Engineer: The nanobody covers a helical face and an adjoining loop of its target, a DUF3077 domain-containing protein from Sphingomonas.

Target: MTNTRDRLSDADQAVTAVANCIASVALGFAEAGQIEAANKMMNLFEQLNNQLLPPGHYRNWLQSAVDAHRIGLKTSGLDDRQS

Starting nanobody: QVQLVESGGGLVQAGGSLRLSCAVSGRTGFIYAMGWFRQAPGKEREFVAGINTSDGSTYVADSAKGRFTISRDNAKNSVYLQMDSLKPEDTALYYCAASLLGIEPLIRLDYFYLYWGQGTQVTVSS

Predicted structure:
């Protein structure tokens, strides 16, 4: 049905909320100068996402939050130095 | 964090034009989508236009297609909504919204956006 395709399911809304929460928390740590902690948290989140969800759009949506965090750090000049 | 401030609203006669601006401050490099929503009294908030900030793709609601254009100025950290051929039914409080997420299918949905401005009133008289 056309109108049902324009609405988020309860699961879609929940997964979107998780993606927003994790992206916001990581940004908060980065703004506080805790770049290493933000990165460790996102690395763990990525590992758990791959472990707990099968390939599919929910795994991809949550991966988008991880990707956004990493790119945002580089764009903002906040990423850690590499030796 | 991220803060959004809308401007450019006002009173305009039907057939006229307005340009809304959304000034974005804070960690703007973490914003992957921007959108404009509107809410008239007694109605649900509805999508008007959106832009993916990574590839520049734009999305416009059917009710505004051909009349409204969303654009972005990276140098000024601003997003604009050009509204032409305005109608009385366009009268609403217009909100700018921003998302930390790059999920294209969700760009039309208000739950996708985490940051919201306070809104700017657009009133179109006949």
């Amino acid at each position: 049905m056309t109108n049902t395709r324009d609405r988020l399911s309860d699961a879609d809304q929940a997964v979107t909320a998780v993606a927003n929460c994790i992206a916001s928390v990581a940004l908060g740590f980065a703004e506080a100068g805790q770049i290493e902690a933000a990165n460790k948290m996102m690395n763990l989140f990525e590992q758990l996402n791959n472990q707990l969800l099968p390939p599919g759009h929910y795994r991809n949506w949550l991966q988008s939050a991880v990707d956004a965090h990493r790119i945002g750090l580089k764009t903002s000049g906040l990423d850690d130095r590499q030796s | 964090q991220v803060q959004l401030v809308e401007s450019g609203g006002g009173l305009v006669q039907a057939g006229g034009s307005l340009r809304l601006s959304c000034a974005v401050s804070g960690r703007t490099g973490f914003i992957y989508a921007m959108g404009w929503f509107r809410q008239a009294p007694g109605k649900e908030r509805e999508f008007v236009a959106g832009i993916n900030t990574s590839d520049g793709s734009t999305y416009v609601a059917d009710s505004a297609k051909g009349r409204f254009t969303i654009s972005r100025d990276n140098a000024k950290n601003s997003v604009y909504l050009q509204m032409d051929s305005l109608k009385p039914e366009d009268t609403a409080l217009y909100y700018c919204a921003a998302s930390l997420l790059g999920i294209e299918p969700l760009i039309r949905l208000d739950y996708f956006y985490l940051y919201w401005g306070q809104g700017t009133q657009v009133t179109v008289s006949s």

How are the mutants judged?

Analyst: Every structure and effect is a computed prediction, with no laboratory measurement behind it. Each mutant is compared with the parent, the best design so far. Numbering is sequential along each chain, not an antibody scheme.

Engineer: Is binding enhanced by F30W?

Analyst: No, predicted binding is essentially unaltered, so the parent stays. Either ring at this CDR1 position lies against target Leu27, Gly72 and Leu73. Tryptophan reaches Ala30 and Ser76 but gives up His69, perhaps an even trade.

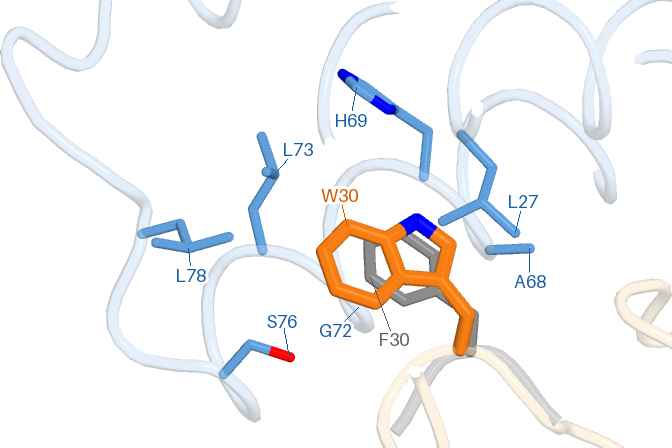
F30W near target Leu27, His69, Leu73 and Ser76, with the old side chain gray, the new orange and target residues blue. Throughout, dashed lines are the polar contacts of just the one model drawn; the description keeps to bonds found in a majority of the models.

Engineer: Can L109Y be regarded as beneficial?

Analyst: Yes, it is predicted to be, and this mutant becomes the parent. Like leucine, the CDR3 tyrosine meets Asp6 and Leu8 in the target's loop, which its broader ring may cover better. Elsewhere, binder Tyr32 gains hydrogen bonds to the target backbone.

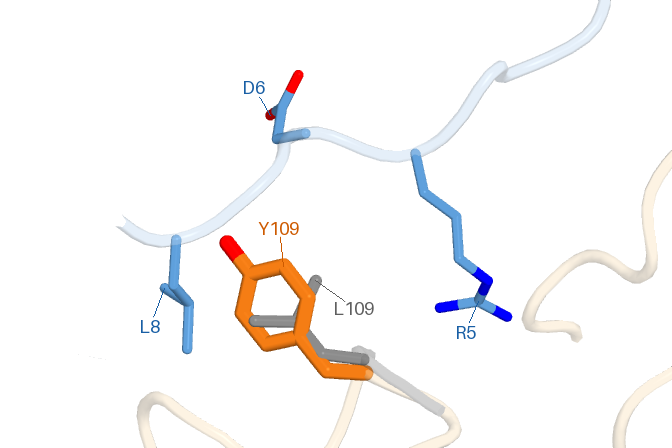
L109Y beside target Arg5, Asp6 and Leu8.

Engineer: How's binding affected by L106I?

Analyst: Negatively, in the prediction. This CDR3 leucine rests against target Thr16 and Trp61, whereas the mutant cannot be placed reliably. Isoleucine is similarly hydrophobic but branches closer to the backbone, so shape may matter here.

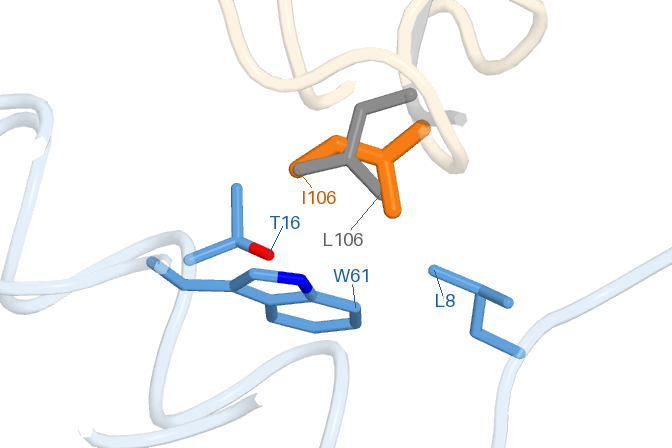
L106I with target Leu8, Thr16 and Trp61.

Engineer: Would I103N, D110S and Y115H together mature affinity?

Analyst: No, they sharply erode predicted affinity, leaving no dependable pose. In the parent's CDR3, Ile103 contacts target Trp61 and Ser64, Asp110 has no steady partner, and Tyr115 grazes target Leu27. Losing the isoleucine's hydrophobic contact is a plausible cause, but no replacement is isolated.

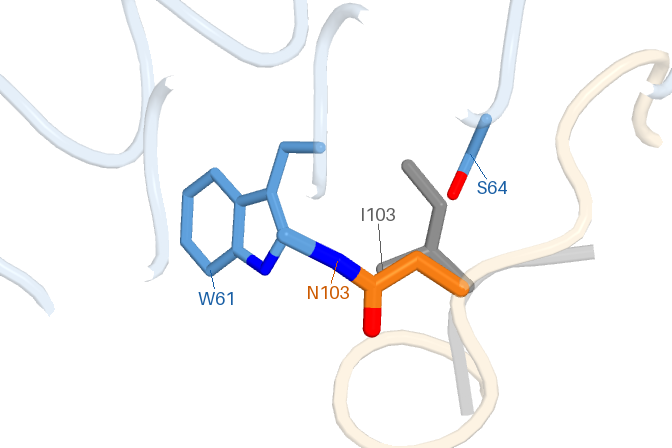
I103N beside target Trp61 and Ser64.

Engineer: Does L114Y weaken binding?

Analyst: Yes, as modelled it does. This CDR3 side chain shifts from target Asn20 to Ser24, while binder Leu100 loses Ser24 and binder Tyr32 loses its hydrogen bonds. The larger ring may displace its neighbours, outweighing contacts gained elsewhere.

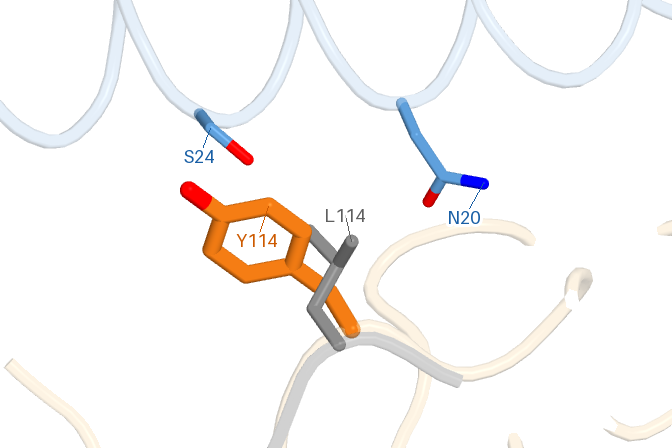
L114Y with target Asn20 and Ser24.

Engineer: Is binding enhanced by combining R27K, L106F and L114N?

Analyst: No, predicted binding is diminished. In CDR1, lysine keeps target Glu31 but trades Leu27 for Leu78. Phenylalanine adds target Leu8 and Asp12, and asparagine hydrogen-bonds to target Asn20 and Ser24, while binder Tyr111 loses Leu8. These contacts don't readily explain the decline.

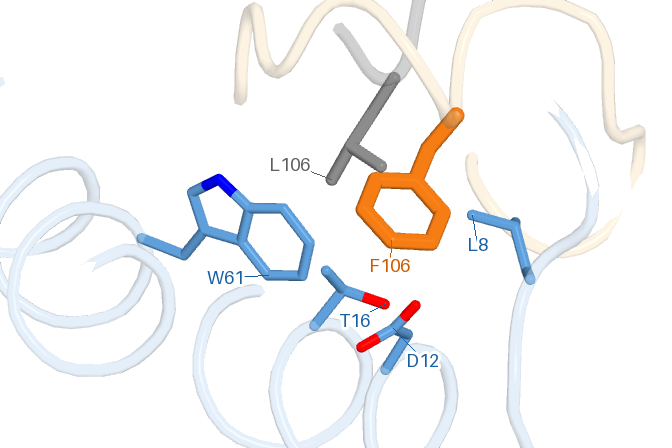
L106F among target Leu8, Asp12, Thr16 and Trp61.

Engineer: Is Y32N beneficial for engaging the target?

Analyst: Yes, the prediction is favorable, and it carries forward. The CDR1 tyrosine lies against target Ala68 and Ile71 and hydrogen-bonds to the backbone of Ala68 and Gly72. Asparagine only brushes that helix, while binder Leu106 gains target Leu8. A smaller residue may let the nanobody settle better, though the local contacts don't explain the gain.

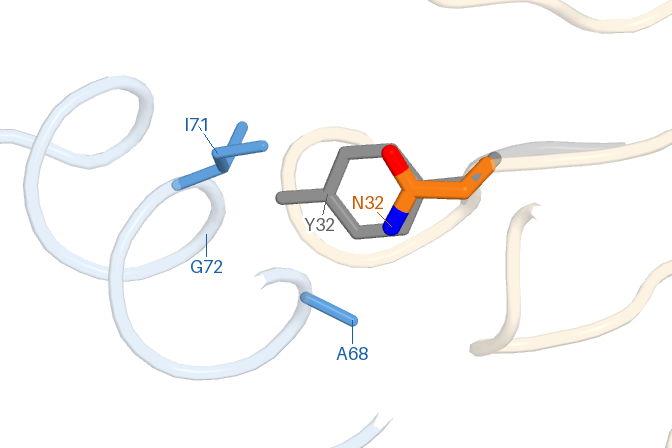
Y32N facing target Ala68, Ile71 and Gly72.

Engineer: How's binding affected by R27L, I103T and Y111E?

Analyst: Positively, by prediction, making this the new parent. Leucine adds target Leu27 to the arginine's contact with Glu31. Threonine stays against target Trp61 and forms a hydrogen bond to Ser64. In CDR3, glutamate keeps the tyrosine's contacts with target Leu8, Gln13 and Asn20 and adds a salt bridge to Arg5. Each pairing makes chemical sense, but none can take the credit alone.

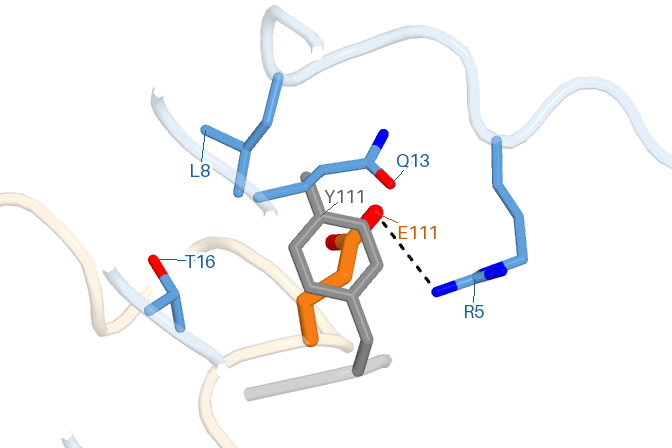
Y111E with target Arg5, Leu8 and Gln13.

Engineer: Would N32S, S99T and L101F count as affinity-maturing?

Analyst: No, expected affinity falls steeply, and the pose becomes uncertain. The parent's Asn32 contacts target Ala68 here. In CDR3, Ser99 skims target Asn20, and Leu101 sits against Ala19, Asn20 and Ala65. Phenylalanine may be too bulky for that spot, though the other replacements could contribute.

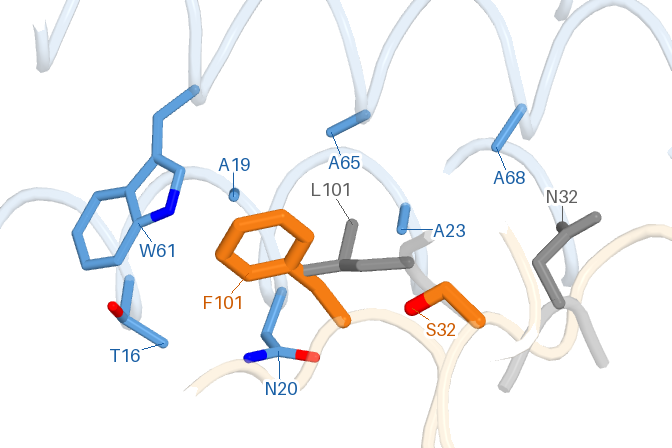
L101F and N32S near target Ala19, Asn20, Ala65 and Ala68.

Engineer: Does F30W with M34A and I107F weaken binding?

Analyst: No, it strengthens predicted binding, and all three are kept. Tryptophan retains target Leu27, Gly72 and Leu73, adds Ala30 and His69, and hydrogen-bonds to Ser76. Binder positions 34 in CDR1 and 107 in CDR3 make no steady target contact before or after. Since F30W alone is neutral in the starting design, the gain may depend on these companions or on earlier replacements.

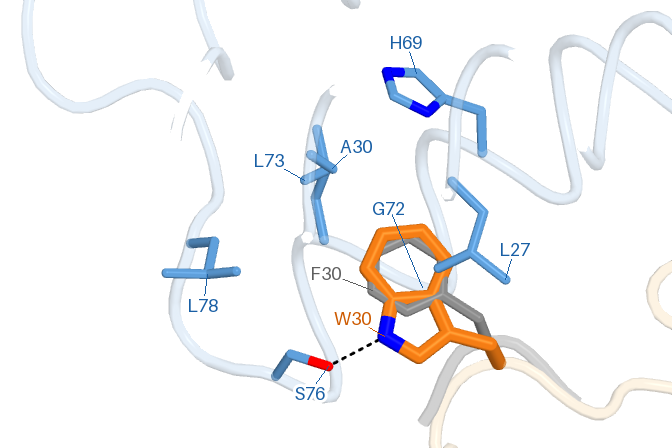
F30W among target Leu27, Ala30, His69, Leu73 and Ser76.

Engineer: Is binding enhanced by F112L?

Analyst: No, it is predicted to diminish. Either CDR3 side chain only grazes target Thr16 and Asn20. Despite gains elsewhere, binder Thr103 loses its hydrogen bond to target Ser64, so the phenylalanine may help shape the loop.

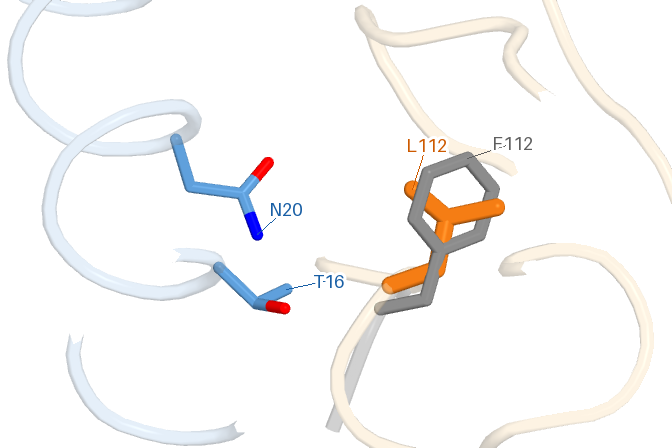
F112L near target Thr16 and Asn20.

Engineer: Can N32D be regarded as beneficial?

Analyst: No, it is modelled as detrimental. Both residues make only glancing contact with target Ala68 and Ile71, so the contacts offer no explanation. A negative charge may be unwelcome beside those nonpolar side chains.

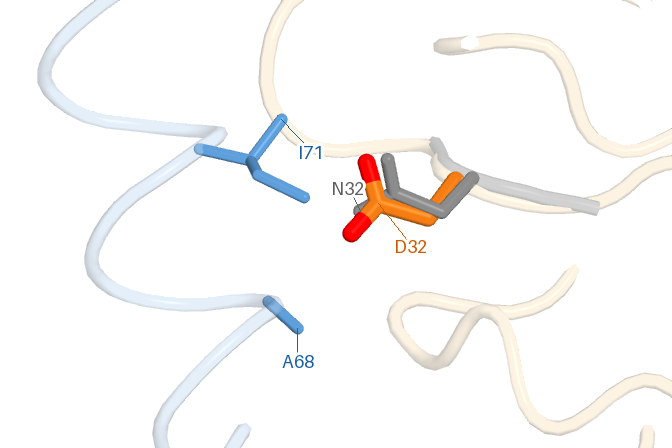
N32D beside target Ala68 and Ile71.

Engineer: How's binding affected by D55G?

Analyst: It isn't, really, in the prediction, and the parent stays. This CDR2 position has no steady target contact either way. Binder Thr103 loses some packing against target Ser64, apparently at little cost.

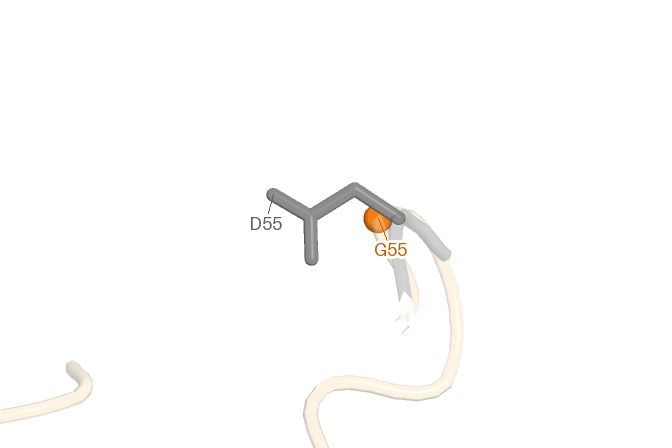
D55G, with no target residue close enough to draw.

Engineer: Would L106S be considered affinity-maturing?

Analyst: No, it greatly erodes computed affinity. Leucine spans target Leu8, Thr16 and Trp61, and serine holds none of them. Binder Thr103 also loses target Trp61 and its hydrogen bond to Ser64. Serine is probably too small and polar for this patch.

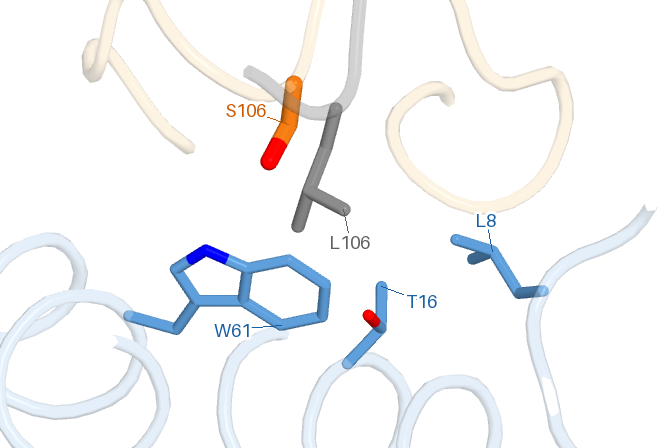
L106S with target Leu8, Thr16 and Trp61.

Engineer: Do L101E, L106E and F112D weaken binding?

Analyst: Yes, severely in the prediction, with no trustworthy pose. The parent's leucines cover largely nonpolar target surface, including Ala19, Ala65, Leu8 and Trp61, while its Phe112 skims Thr16 and Asn20. Burying carboxylates there would probably be costly, though their separate effects are unknown.

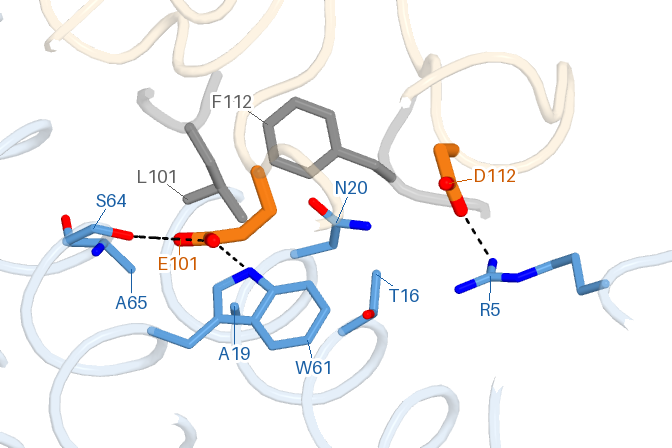
L101E and F112D near target Thr16, Ala19, Asn20 and Ala65.

Engineer: Is binding enhanced by Y109S?

Analyst: No, predicted binding is greatly diminished. Tyrosine now lies along target Asp6, Arg7 and Leu8, while serine reaches only Leu8. Covering this loop seems to need a large side chain.

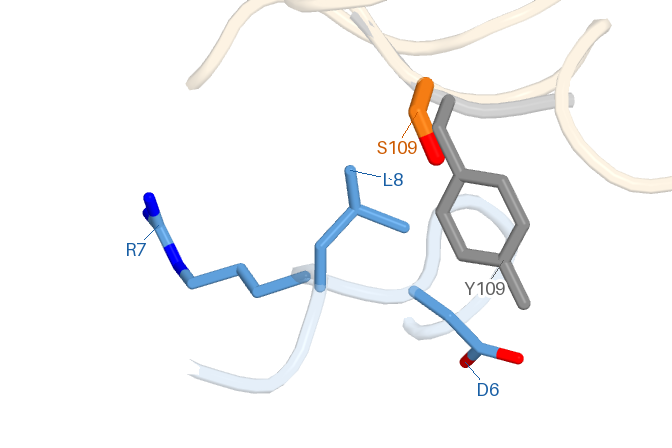
Y109S beside target Asp6, Arg7 and Leu8.

Engineer: Are L27I, S99A and L114A beneficial together?

Analyst: No, they are predicted to be detrimental. Isoleucine keeps target Leu27 and Glu31, but both alanines draw back from target Asn20. Binder Leu100, Thr103 and Leu106 also lose contacts, suggesting a looser CDR3, though no single replacement can be blamed.

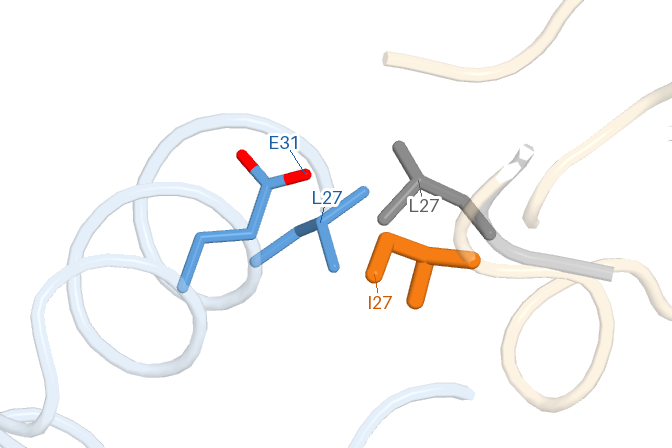
Binder L27I beside target Leu27 and Glu31.

Engineer: Which design is best overall?

Analyst: The one carrying R27L, F30W, Y32N, M34A, I103T, I107F, L109Y and Y111E. Its predicted binding is far better than the starting design's, with moderate confidence in the modelled interface.

Final nanobody: QVQLVESGGGLVQAGGSLRLSCAVSGLTGWINAAGWFRQAPGKEREFVAGINTSDGSTYVADSAKGRFTISRDNAKNSVYLQMDSLKPEDTALYYCAASLLGTEPLFRYDEFYLYWGQGTQVTVSS

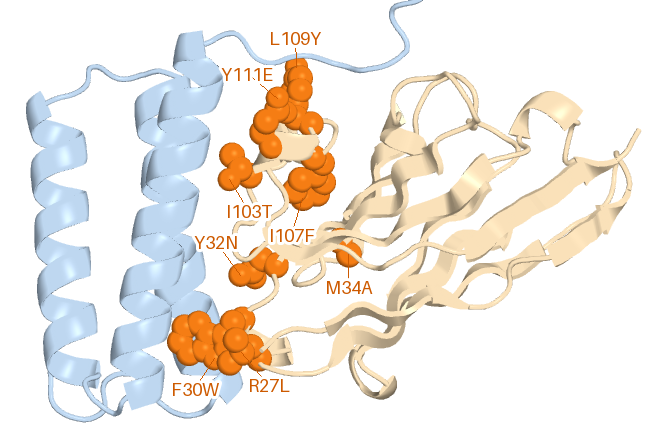
The final complex, with the target pale blue, the binder pale orange and side chains that differ from the start as orange spheres.

Engineer: What does this target want from a binder?

Analyst: The predictions favor hydrophobic coverage of its helices. Binder Leu100 and Leu101 cover alanine-rich surface, Leu114 meets target Asn20, and Leu106 reaches target Trp61, where even isoleucine fares worse. In CDR1, Leu27 and Trp30 lie against the target's own Leu27, while CDR3's Thr103 offers target Ser64 a hydrogen bond. Those three have support only in combinations.

At the target's loop, the predictions favor a large aromatic at binder position 109. Binder Asp110 and Glu111 pair with target Arg5, though their separate worth is unknown. At the margins, they favor neutral Asn32 over tyrosine or aspartate, and keeping Phe112. They argue against shrinking binder positions 106 or 109 to serine, enlarging 114 to tyrosine, or putting acidic residues into the hydrophobic centre.